RNA recognition motif (RRM) domain from Oceanospirillales; its residues are written without a prefix: MNIILAGFTSDVTEAELRELLSRYAEVDELEIIPGDLPEQTVAILTVEASNAEAHWVSRRLTGLYWHGHSLRAYVSLF
Starting antibody Fv, heavy chain H: and light chain L:, each numbered sequentially along the chain shown: VH: EVQLVESGGGLVQPGGSLRLSCAASGFTFSSYYMHWVRKAPGKGLEWVARIRPSRGYTRYADSVKGRFTISADTSKNTAYLQMNSLRAEDTAVYYCSRSLSSYRPELDYWGQGTLVTVSS VL: DIQMTQSPSSLSASVGDRVTITCRASQDIDDDLAWYQEKPGKAPKLLIYSASTLQSGVPSRFSGSRSGTDFTLTISSLQPEDFATYYCQQGYETPLTFGQGTKVEIK

Structure prediction before any mutation:
Amino acid sequence: MNIILAGFTSDVTEAELRELLSRYAEVDELEIIPGDLPEQTVAILTVEASNAEAHWVSRRLTGLYWHGHSLRAYVSLF
Amino acid sequence: EVQLVESGGGLVQPGGSLRLSCAASGFTFSSYYMHWVRKAPGKGLEWVARIRPSRGYTRYADSVKGRFTISADTSKNTAYLQMNSLRAEDTAVYYCSRSLSSYRPELDYWGQGTLVTVSS
Amino acid sequence: DIQMTQSPSSLSASVGDRVTITCRASQDIDDDLAWYQEKPGKAPKLLIYSASTLQSGVPSRFSGSRSGTDFTLTISSLQPEDFATYYCQQGYETPLTFGQGTKVEIK
């Protein structure tokens, strides 16, 4: 299952994201993708999870305030 | 029937090492997280570590990070806790327990525990 | 880390009494809370998970409820085998954390 994480800026490192995410999920792969605007960076998380488990992870990450960022997450439809 | 059997506890001096084992049977080992939880004399329960045996993912309590290593051997349906640099405050009964491999962990089965005493 | 604060730390009760134990989380944890019973010399036993779901084989006199970050374990009519220490545990994030325990003693 893939989860899309947004709401942080391009100065956030993969190591910082993995430390945060380890509280909520076991992330197989993490890819940070720059957006068209520098502040619209996203991360794609690959997790071994059922659809329901992926939605639980997304709900826990959405609205989380971290390093001055208000995070958003949603399960990828593809 | 689900069974979890801990072994390897004993008396050890501060700075010493012990390896605990948790032999599991009666369930599909790779479908579960394995946990260690401890109870020190006169104190409550403290979660220590967990492992997902199918993937090898681990998490640790801050109080043991860097000193303890959780591992698993799926061919033997056994989880381990390697405890190094032991301190008096590590004295406890150590339980292994399981939770379904999910993001809502409840510890539905526990072993009887094994006593670790760290004393000069 | 999420702190779980139990109250009371101990209580005395008679067989047949209604017993209520509370647990407060330091932040929102949804319904990701479990209750355990521990008796001397025995491993903890899961009673309630998902805040209010009774584990298979647990008597119906046990129930759990949630109001925001406050969680309650209720024993509707205390039995002799219910004298034990009870713990709550959050499963919302790692590290998993337990309340400090509530000892239920015979009056």
No experimental measurements lie behind this page: the structures and the effects on binding are all computational predictions.

The first candidate carried H:Y57L, a change in CDR-H2, and it was predicted to destabilize the complex strongly. In the parent sequence, H:Y57 lay against E26 in a target loop and hydrogen-bonded to D28 at the start of a strand. The model gave no reliable placement for the leucine, so its new contacts cannot be described. A likely reason for the loss is that leucine has no polar group with which to replace the hydrogen bond to D28. H:Y57 stayed.

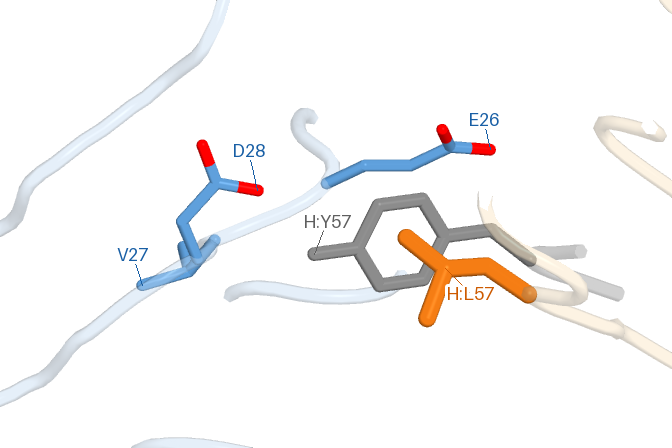
H:Y57L in close-up, with the old side chain in gray, the new one in orange and target residues E26, V27 and D28 in blue. The close-ups each come from a single predicted structure, whose polar contacts are dashed; the description keeps to bonds found in a majority of the models.

H:Y57R was tried next at the same position, and the modelled interface deteriorated. The tyrosine's contact with E26 and its hydrogen bond to D28 were again at stake, and again the new side chain could not be placed with confidence. Arginine's positive charge might have been expected to suit two acidic residues. The prediction suggests that this did not make up for losing the tyrosine, though without a dependable pose the contacts cannot show why. The parent sequence was unchanged.

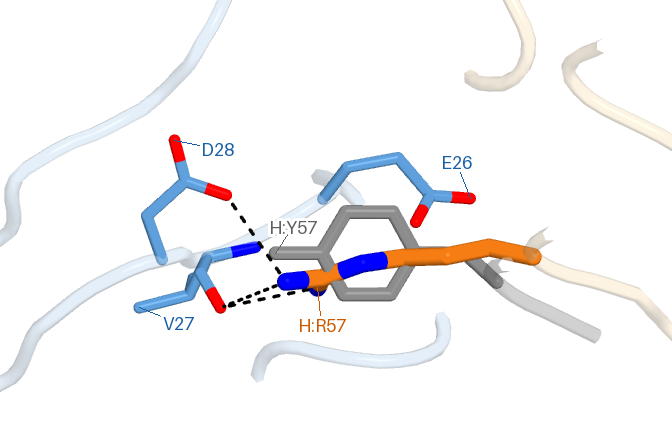
H:Y57R in close-up beside target residues E26, V27 and D28.

Another candidate joined H:R52N in CDR-H2 with H:S102D in CDR-H3, and the pair was predicted to stabilize the complex. H:R52 had formed salt bridges with E26 and E48; H:N52 kept only E26, through a hydrogen bond and close packing. H:S102 had made slight contact with E53, whereas H:D102 rested against W56 on a target helix. Elsewhere, H:R59 gained contact with R23, and L:T94 lost its hydrogen bond to the backbone of S22. Giving up two salt bridges would not by itself suggest a gain, so the contacts leave the improvement largely unexplained, and the two changes cannot be credited separately. Both entered the parent sequence.

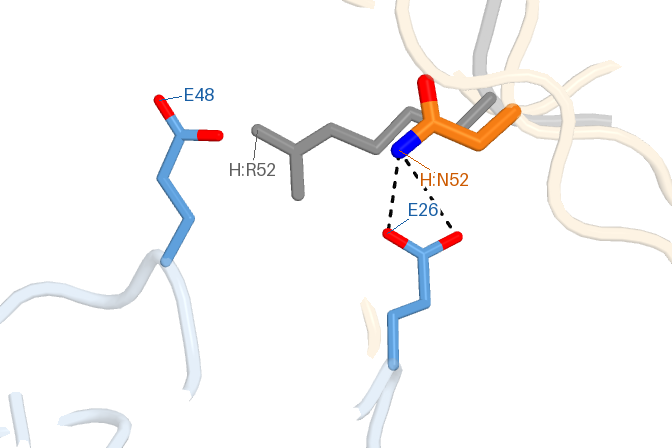
H:R52N in close-up beside target residues E26 and E48.

In CDR-H1, H:Y33N was predicted to destabilize the complex. H:Y33 had packed against E26, and the asparagine kept only a trace of that contact. Some apparent compensation came from elsewhere: H:R50 formed a salt bridge with E26, and L:T94 regained its hydrogen bond to the backbone of S22. H:D102, however, now sat near E26, which carries the same charge. The probable cause is the loss of the large aromatic surface over E26. H:Y33 was kept.

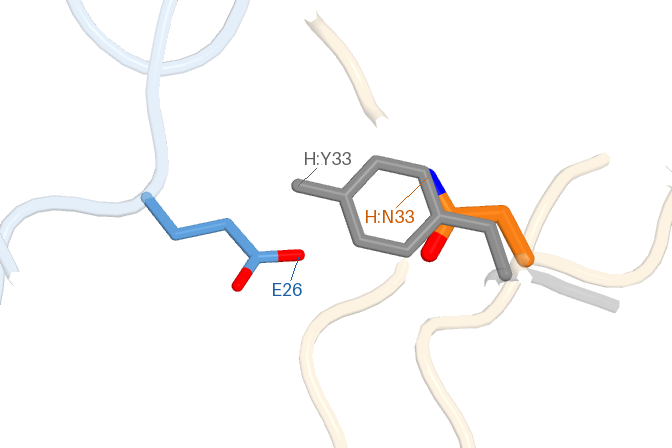
H:Y33N in close-up beside target residue E26.

The same position changed again in H:Y33F + L:T94N, the second change lying in CDR-L3. This time the modelled interface improved. H:F33 still packed against E26. L:N94 kept the backbone-to-backbone hydrogen bond with R23 that L:T94 had made, while its side chain packed against R23 and hydrogen-bonded to the backbone of S22. H:R50 gained a salt bridge with E26, and H:R59 turned from R23 toward the backbones of S22 and A25, forming hydrogen bonds there. The added polar contacts around S22 and R23 may account for part of the gain, but the two changes were never separated. Both were carried forward.

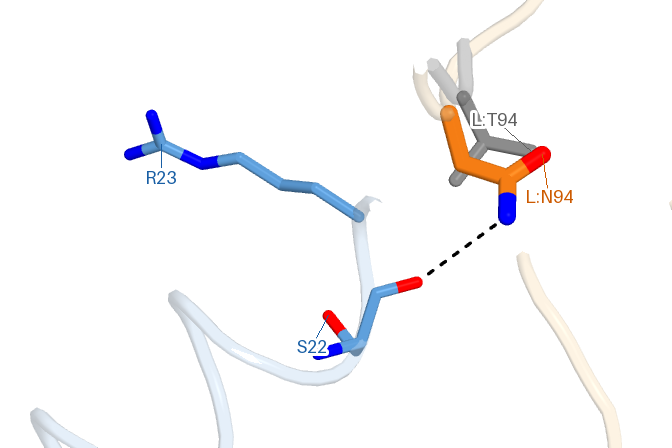
L:T94N in close-up beside target residues S22 and R23.

H:R55N, in CDR-H2, was predicted to destabilize the complex. H:R55 had formed salt bridges with D28 and E48 and packed against E48. H:N55 made a hydrogen bond to E26 instead, and nearby H:Y57 lost its hydrogen bond to the backbone of V27. The simplest inference is that a neutral side chain could not replace a positive charge set between two acids. The parent sequence kept H:R55.

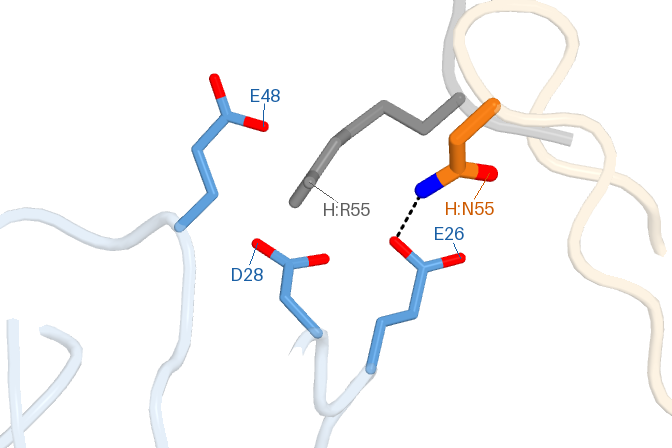
H:R55N in close-up beside target residues E26, D28 and E48.

With H:R55K, the charge at that position was retained, and the complex was predicted to be stabilized. H:K55 held the salt bridges with both D28 and E48, though the arginine's packing against E48 was gone. Keeping the positive charge fits the result, but the contacts do not show why lysine should be favored over arginine. H:K55 became part of the parent sequence.

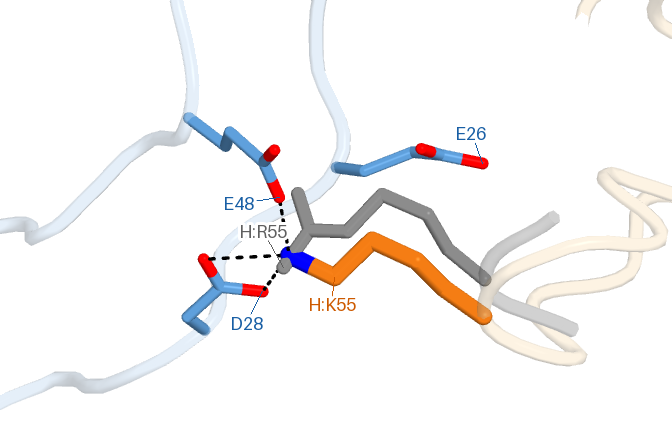
H:R55K in close-up beside target residues E26, D28 and E48.

H:Y57W + L:D30E combined a larger aromatic in CDR-H2 with a longer acid in CDR-L1. The modelled interface deteriorated. By now H:Y57 packed against E26 and hydrogen-bonded to D28 and to the backbone of V27. H:W57 touched all three residues but made neither hydrogen bond. L:D30 had no steady partner, while L:E30 formed salt bridges with R59 and R60 on the target. H:R59 also lost its hydrogen bond to the backbone of A25. The tryptophan's missing hydrogen bonds probably outweighed its broader contact, although the paired design leaves room for doubt. Neither change was kept.

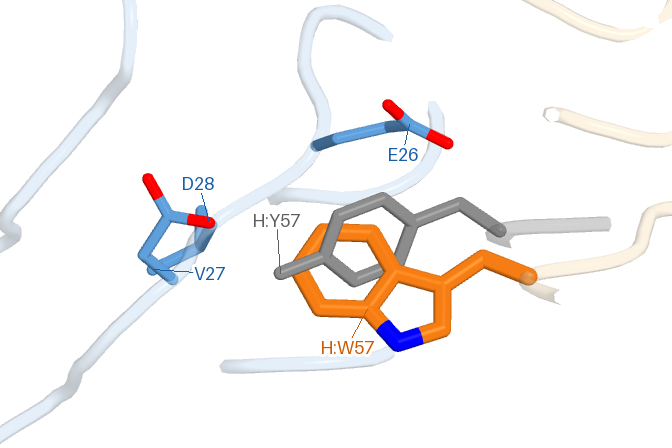
H:Y57W in close-up beside target residues E26, V27 and D28.

Tryptophan also appeared in H:Y57W + H:R59N, both in CDR-H2, and this candidate was predicted to destabilize the complex strongly. H:W57 again packed against E26, V27 and D28 without the tyrosine's hydrogen bonds. H:R59 had hydrogen-bonded to the backbones of S22 and A25 and packed against S22; H:N59 kept only the bond to the S22 backbone. H:D102 picked up new contacts with Y24, A25 and the backbone of E26, which evidently did not compensate. The shorter side chain at 59 may have deepened the loss, but it was not tested alone. The parent sequence stood.

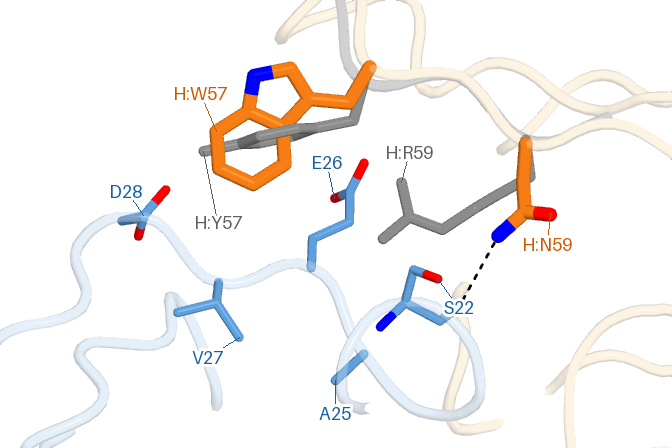
H:Y57W and H:R59N in close-up beside target residues S22, A25, E26, V27 and D28.

For H:N52D + H:Y103K, in CDR-H2 and CDR-H3, the prediction was a strong destabilization. H:N52 had hydrogen-bonded to E26 and packed against it, while H:Y103 had covered A49, E53, W56 and V57. Neither replacement could be placed reliably. Aspartate at 52 would probably bring a negative charge toward the negative E26, which offers one plausible reason; how much the lysine contributed is unknown. Both changes were dropped.

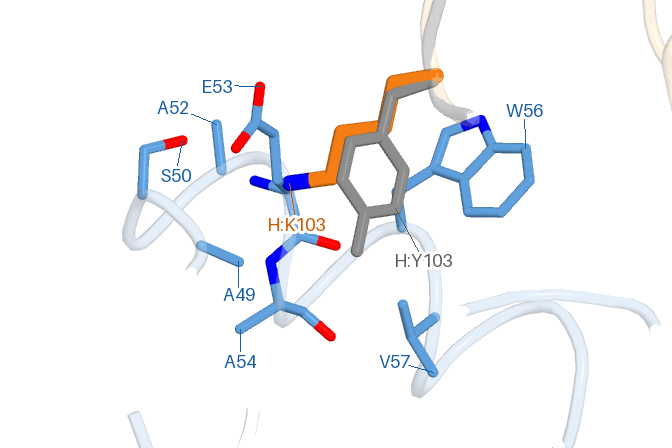
H:Y103K laid onto the parent sequence's pose, beside target residues that include A49, E53, W56 and V57.

H:Y57R + L:Y92F brought arginine back to CDR-H2 and removed a hydroxyl group in CDR-L3, and the complex was predicted to be destabilized. Here the arginine could be placed: it formed salt bridges with E26 and D28, packed against E26 and kept the hydrogen bond to the backbone of V27. L:Y92 had packed against Y24 and R60, but L:F92 touched only R60. H:R59 lost its hydrogen bond to the backbone of A25, while H:D102 gained one to the backbone of E26. The reduced contact with Y24 may have contributed, yet the contacts do not settle which change did the harm. The parent sequence remained as it was.

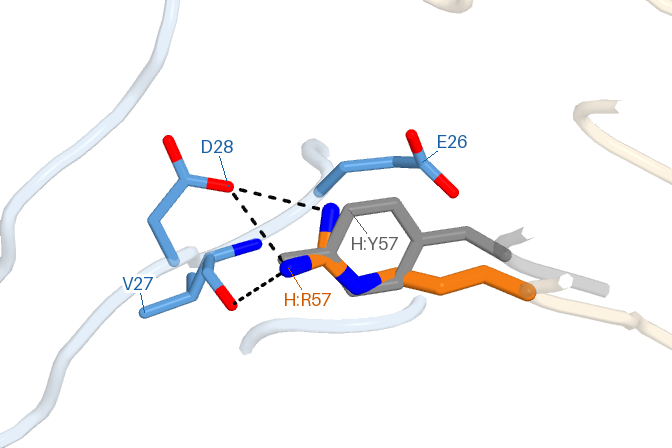
H:Y57R in close-up, from the candidate that also carried L:Y92F, beside target residues E26, V27 and D28.

When H:R50F in CDR-H2 was joined to H:Y103L in CDR-H3, the modelled interface deteriorated badly. H:R50 had held a salt bridge with E26; H:F50 found no steady partner. H:L103 still packed against E53 and V57 and reached A25, but it lost A49 and W56. The disturbance spread, with H:F33 losing its packing against E26 and H:Y57 its hydrogen bond to D28. Loss of the charge pairing with E26 is a reasonable partial explanation, with the share of each change unresolved. Neither went forward.

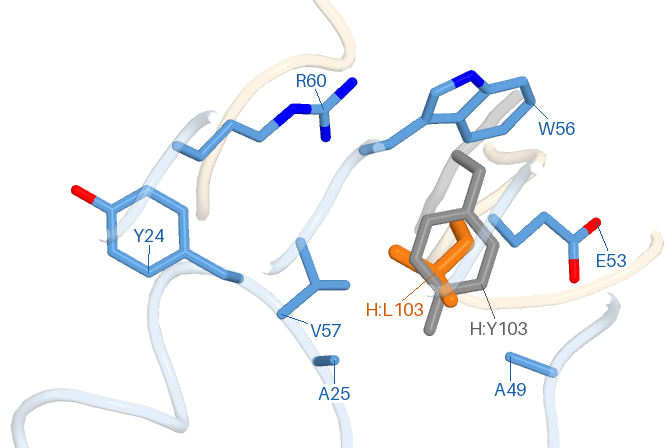
H:Y103L in close-up beside target residues that include A25, A49, E53, W56 and V57.

H:S31D + H:Y57R, in CDR-H1 and CDR-H2, was predicted to destabilize the complex. Position 31 had no steady target contact before or after the change. H:R57 again formed salt bridges with E26 and D28 and kept its bond to the backbone of V27, but H:K55 lost its salt bridge with D28. The new arginine may therefore have partly replaced an existing charge pairing instead of adding to it. Both positions kept their parent residues.

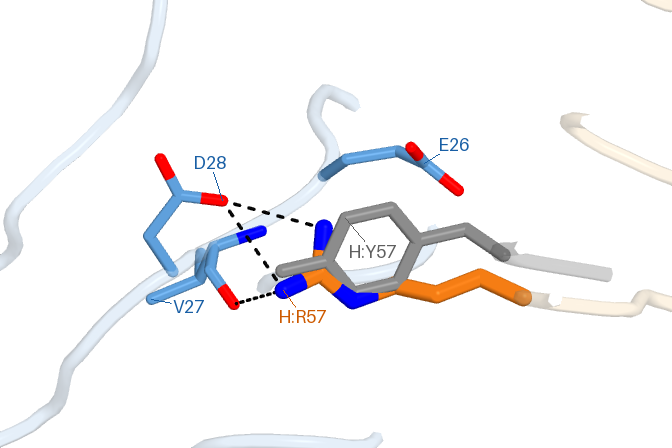
H:Y57R in close-up, from the candidate that also carried H:S31D, beside target residues E26, V27 and D28.

Two neighbors in CDR-L3 changed in L:E93F + L:N94H, and the modelled interface deteriorated. L:E93 had packed against R23 and Y24 and hydrogen-bonded to Y24; L:F93 kept the packing but not the hydrogen bond. L:H94 gave up the bond to the S22 backbone while making additional hydrogen bonds with R23. L:D1 also gained a salt bridge with R23. Removing the negative charge of L:E93 beside the positive R23 is a likely contributor, though the effects of the two changes cannot be divided. The parent sequence kept L:E93 and L:N94.

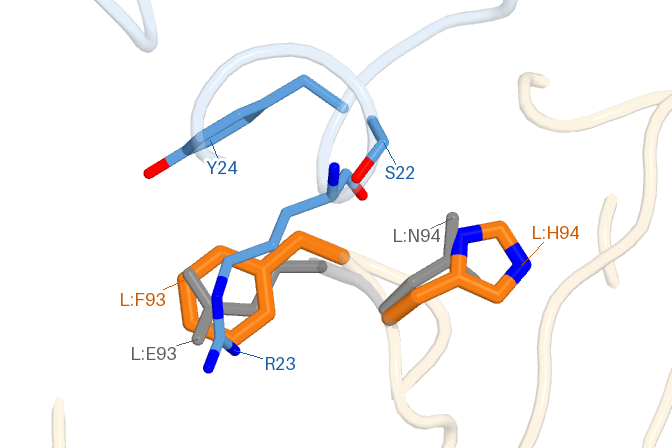
L:E93F and L:N94H in close-up beside target residues S22, R23 and Y24.

Lysine was the next residue at position 57, in H:Y57K + L:Y92E, and the complex was predicted to be strongly destabilized. The parent tyrosines had contacted E26, V27 and D28 from the heavy chain, and Y24 and R60 from the light chain. Neither new side chain had a dependable pose. Each could in principle pair with an opposite charge nearby, so charge alone does not explain the result; losing two aromatic side chains at once may. Both tyrosines stayed.

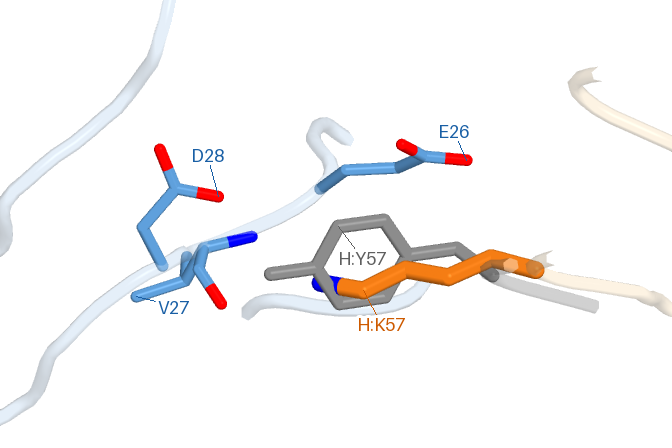
H:Y57K in close-up beside target residues E26, V27 and D28.

H:Y57R + L:N94S was likewise predicted to destabilize the complex strongly. H:R57 made the same salt bridges with E26 and D28 as in the earlier pairings. L:S94 kept its backbone-to-backbone hydrogen bond with R23 and its packing there, but lost the bond to the backbone of S22. The smaller serine probably cost the light chain a useful polar contact, although its share of the loss was not isolated. Neither change was adopted.

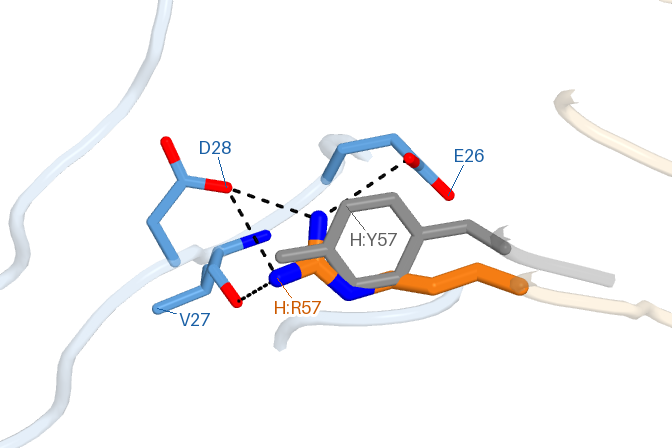
H:Y57R in close-up, from the candidate that also carried L:N94S, beside target residues E26, V27 and D28.

The overall best was therefore the candidate that introduced H:R55K, which also carried H:Y33F, H:R52N, H:S102D and L:T94N. It was predicted to bind far better than the starting design: VH: EVQLVESGGGLVQPGGSLRLSCAASGFTFSSYFMHWVRKAPGKGLEWVARINPSKGYTRYADSVKGRFTISADTSKNTAYLQMNSLRAEDTAVYYCSRSLSDYRPELDYWGQGTLVTVSS VL: DIQMTQSPSSLSASVGDRVTITCRASQDIDDDLAWYQEKPGKAPKLLIYSASTLQSGVPSRFSGSRSGTDFTLTISSLQPEDFATYYCQQGYENPLTFGQGTKVEIK

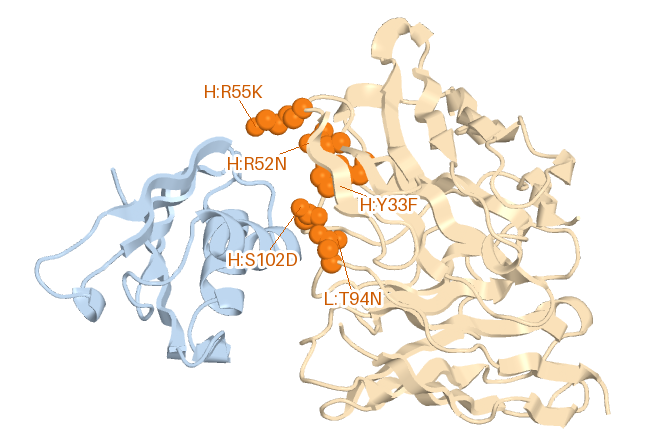
The whole final complex, with the target in pale blue, the binder in pale orange and the side chains that differ from the start as orange spheres.

The predictions favor a binder that treats this site as two neighboring surfaces. Around the acidic residues E26, D28 and E48, the heavy chain carries the interface. Position 55 wants a positive charge, with lysine favored over arginine and asparagine disfavored. Position 57 wants tyrosine, which combines packing with hydrogen bonds. Leucine and arginine lost as single changes, and tryptophan, lysine and arginine lost in pairs, even where arginine formed salt bridges. Position 33 wants an aromatic: phenylalanine was accepted alongside L:T94N, while asparagine lost alone. Asparagine suits position 52, though it arrived together with H:S102D, whose own value is unclear because that aspartate lies near E26. Arginines at 50 and 59 appear useful, but their replacements were tested only in pairs.

Along the helix containing E53, W56 and V57, tyrosine at H:103 is favored over lysine or leucine, again on paired evidence. Near S22, R23, Y24 and R60, the light chain does best in these predictions with tyrosine at 92, glutamate at 93 and asparagine at 94, whose side chain reaches the backbone of S22. L:D32 pairs with R60 but was never varied.

The main things to avoid are giving up the positive charge at H:55, shrinking the aromatic at H:33 and replacing H:Y57. More tentatively, the predictions also warn against placing an acid at H:52 or trimming L:N94. A new salt bridge is no guarantee of a better design if it costs a side chain that already packs and hydrogen-bonds well.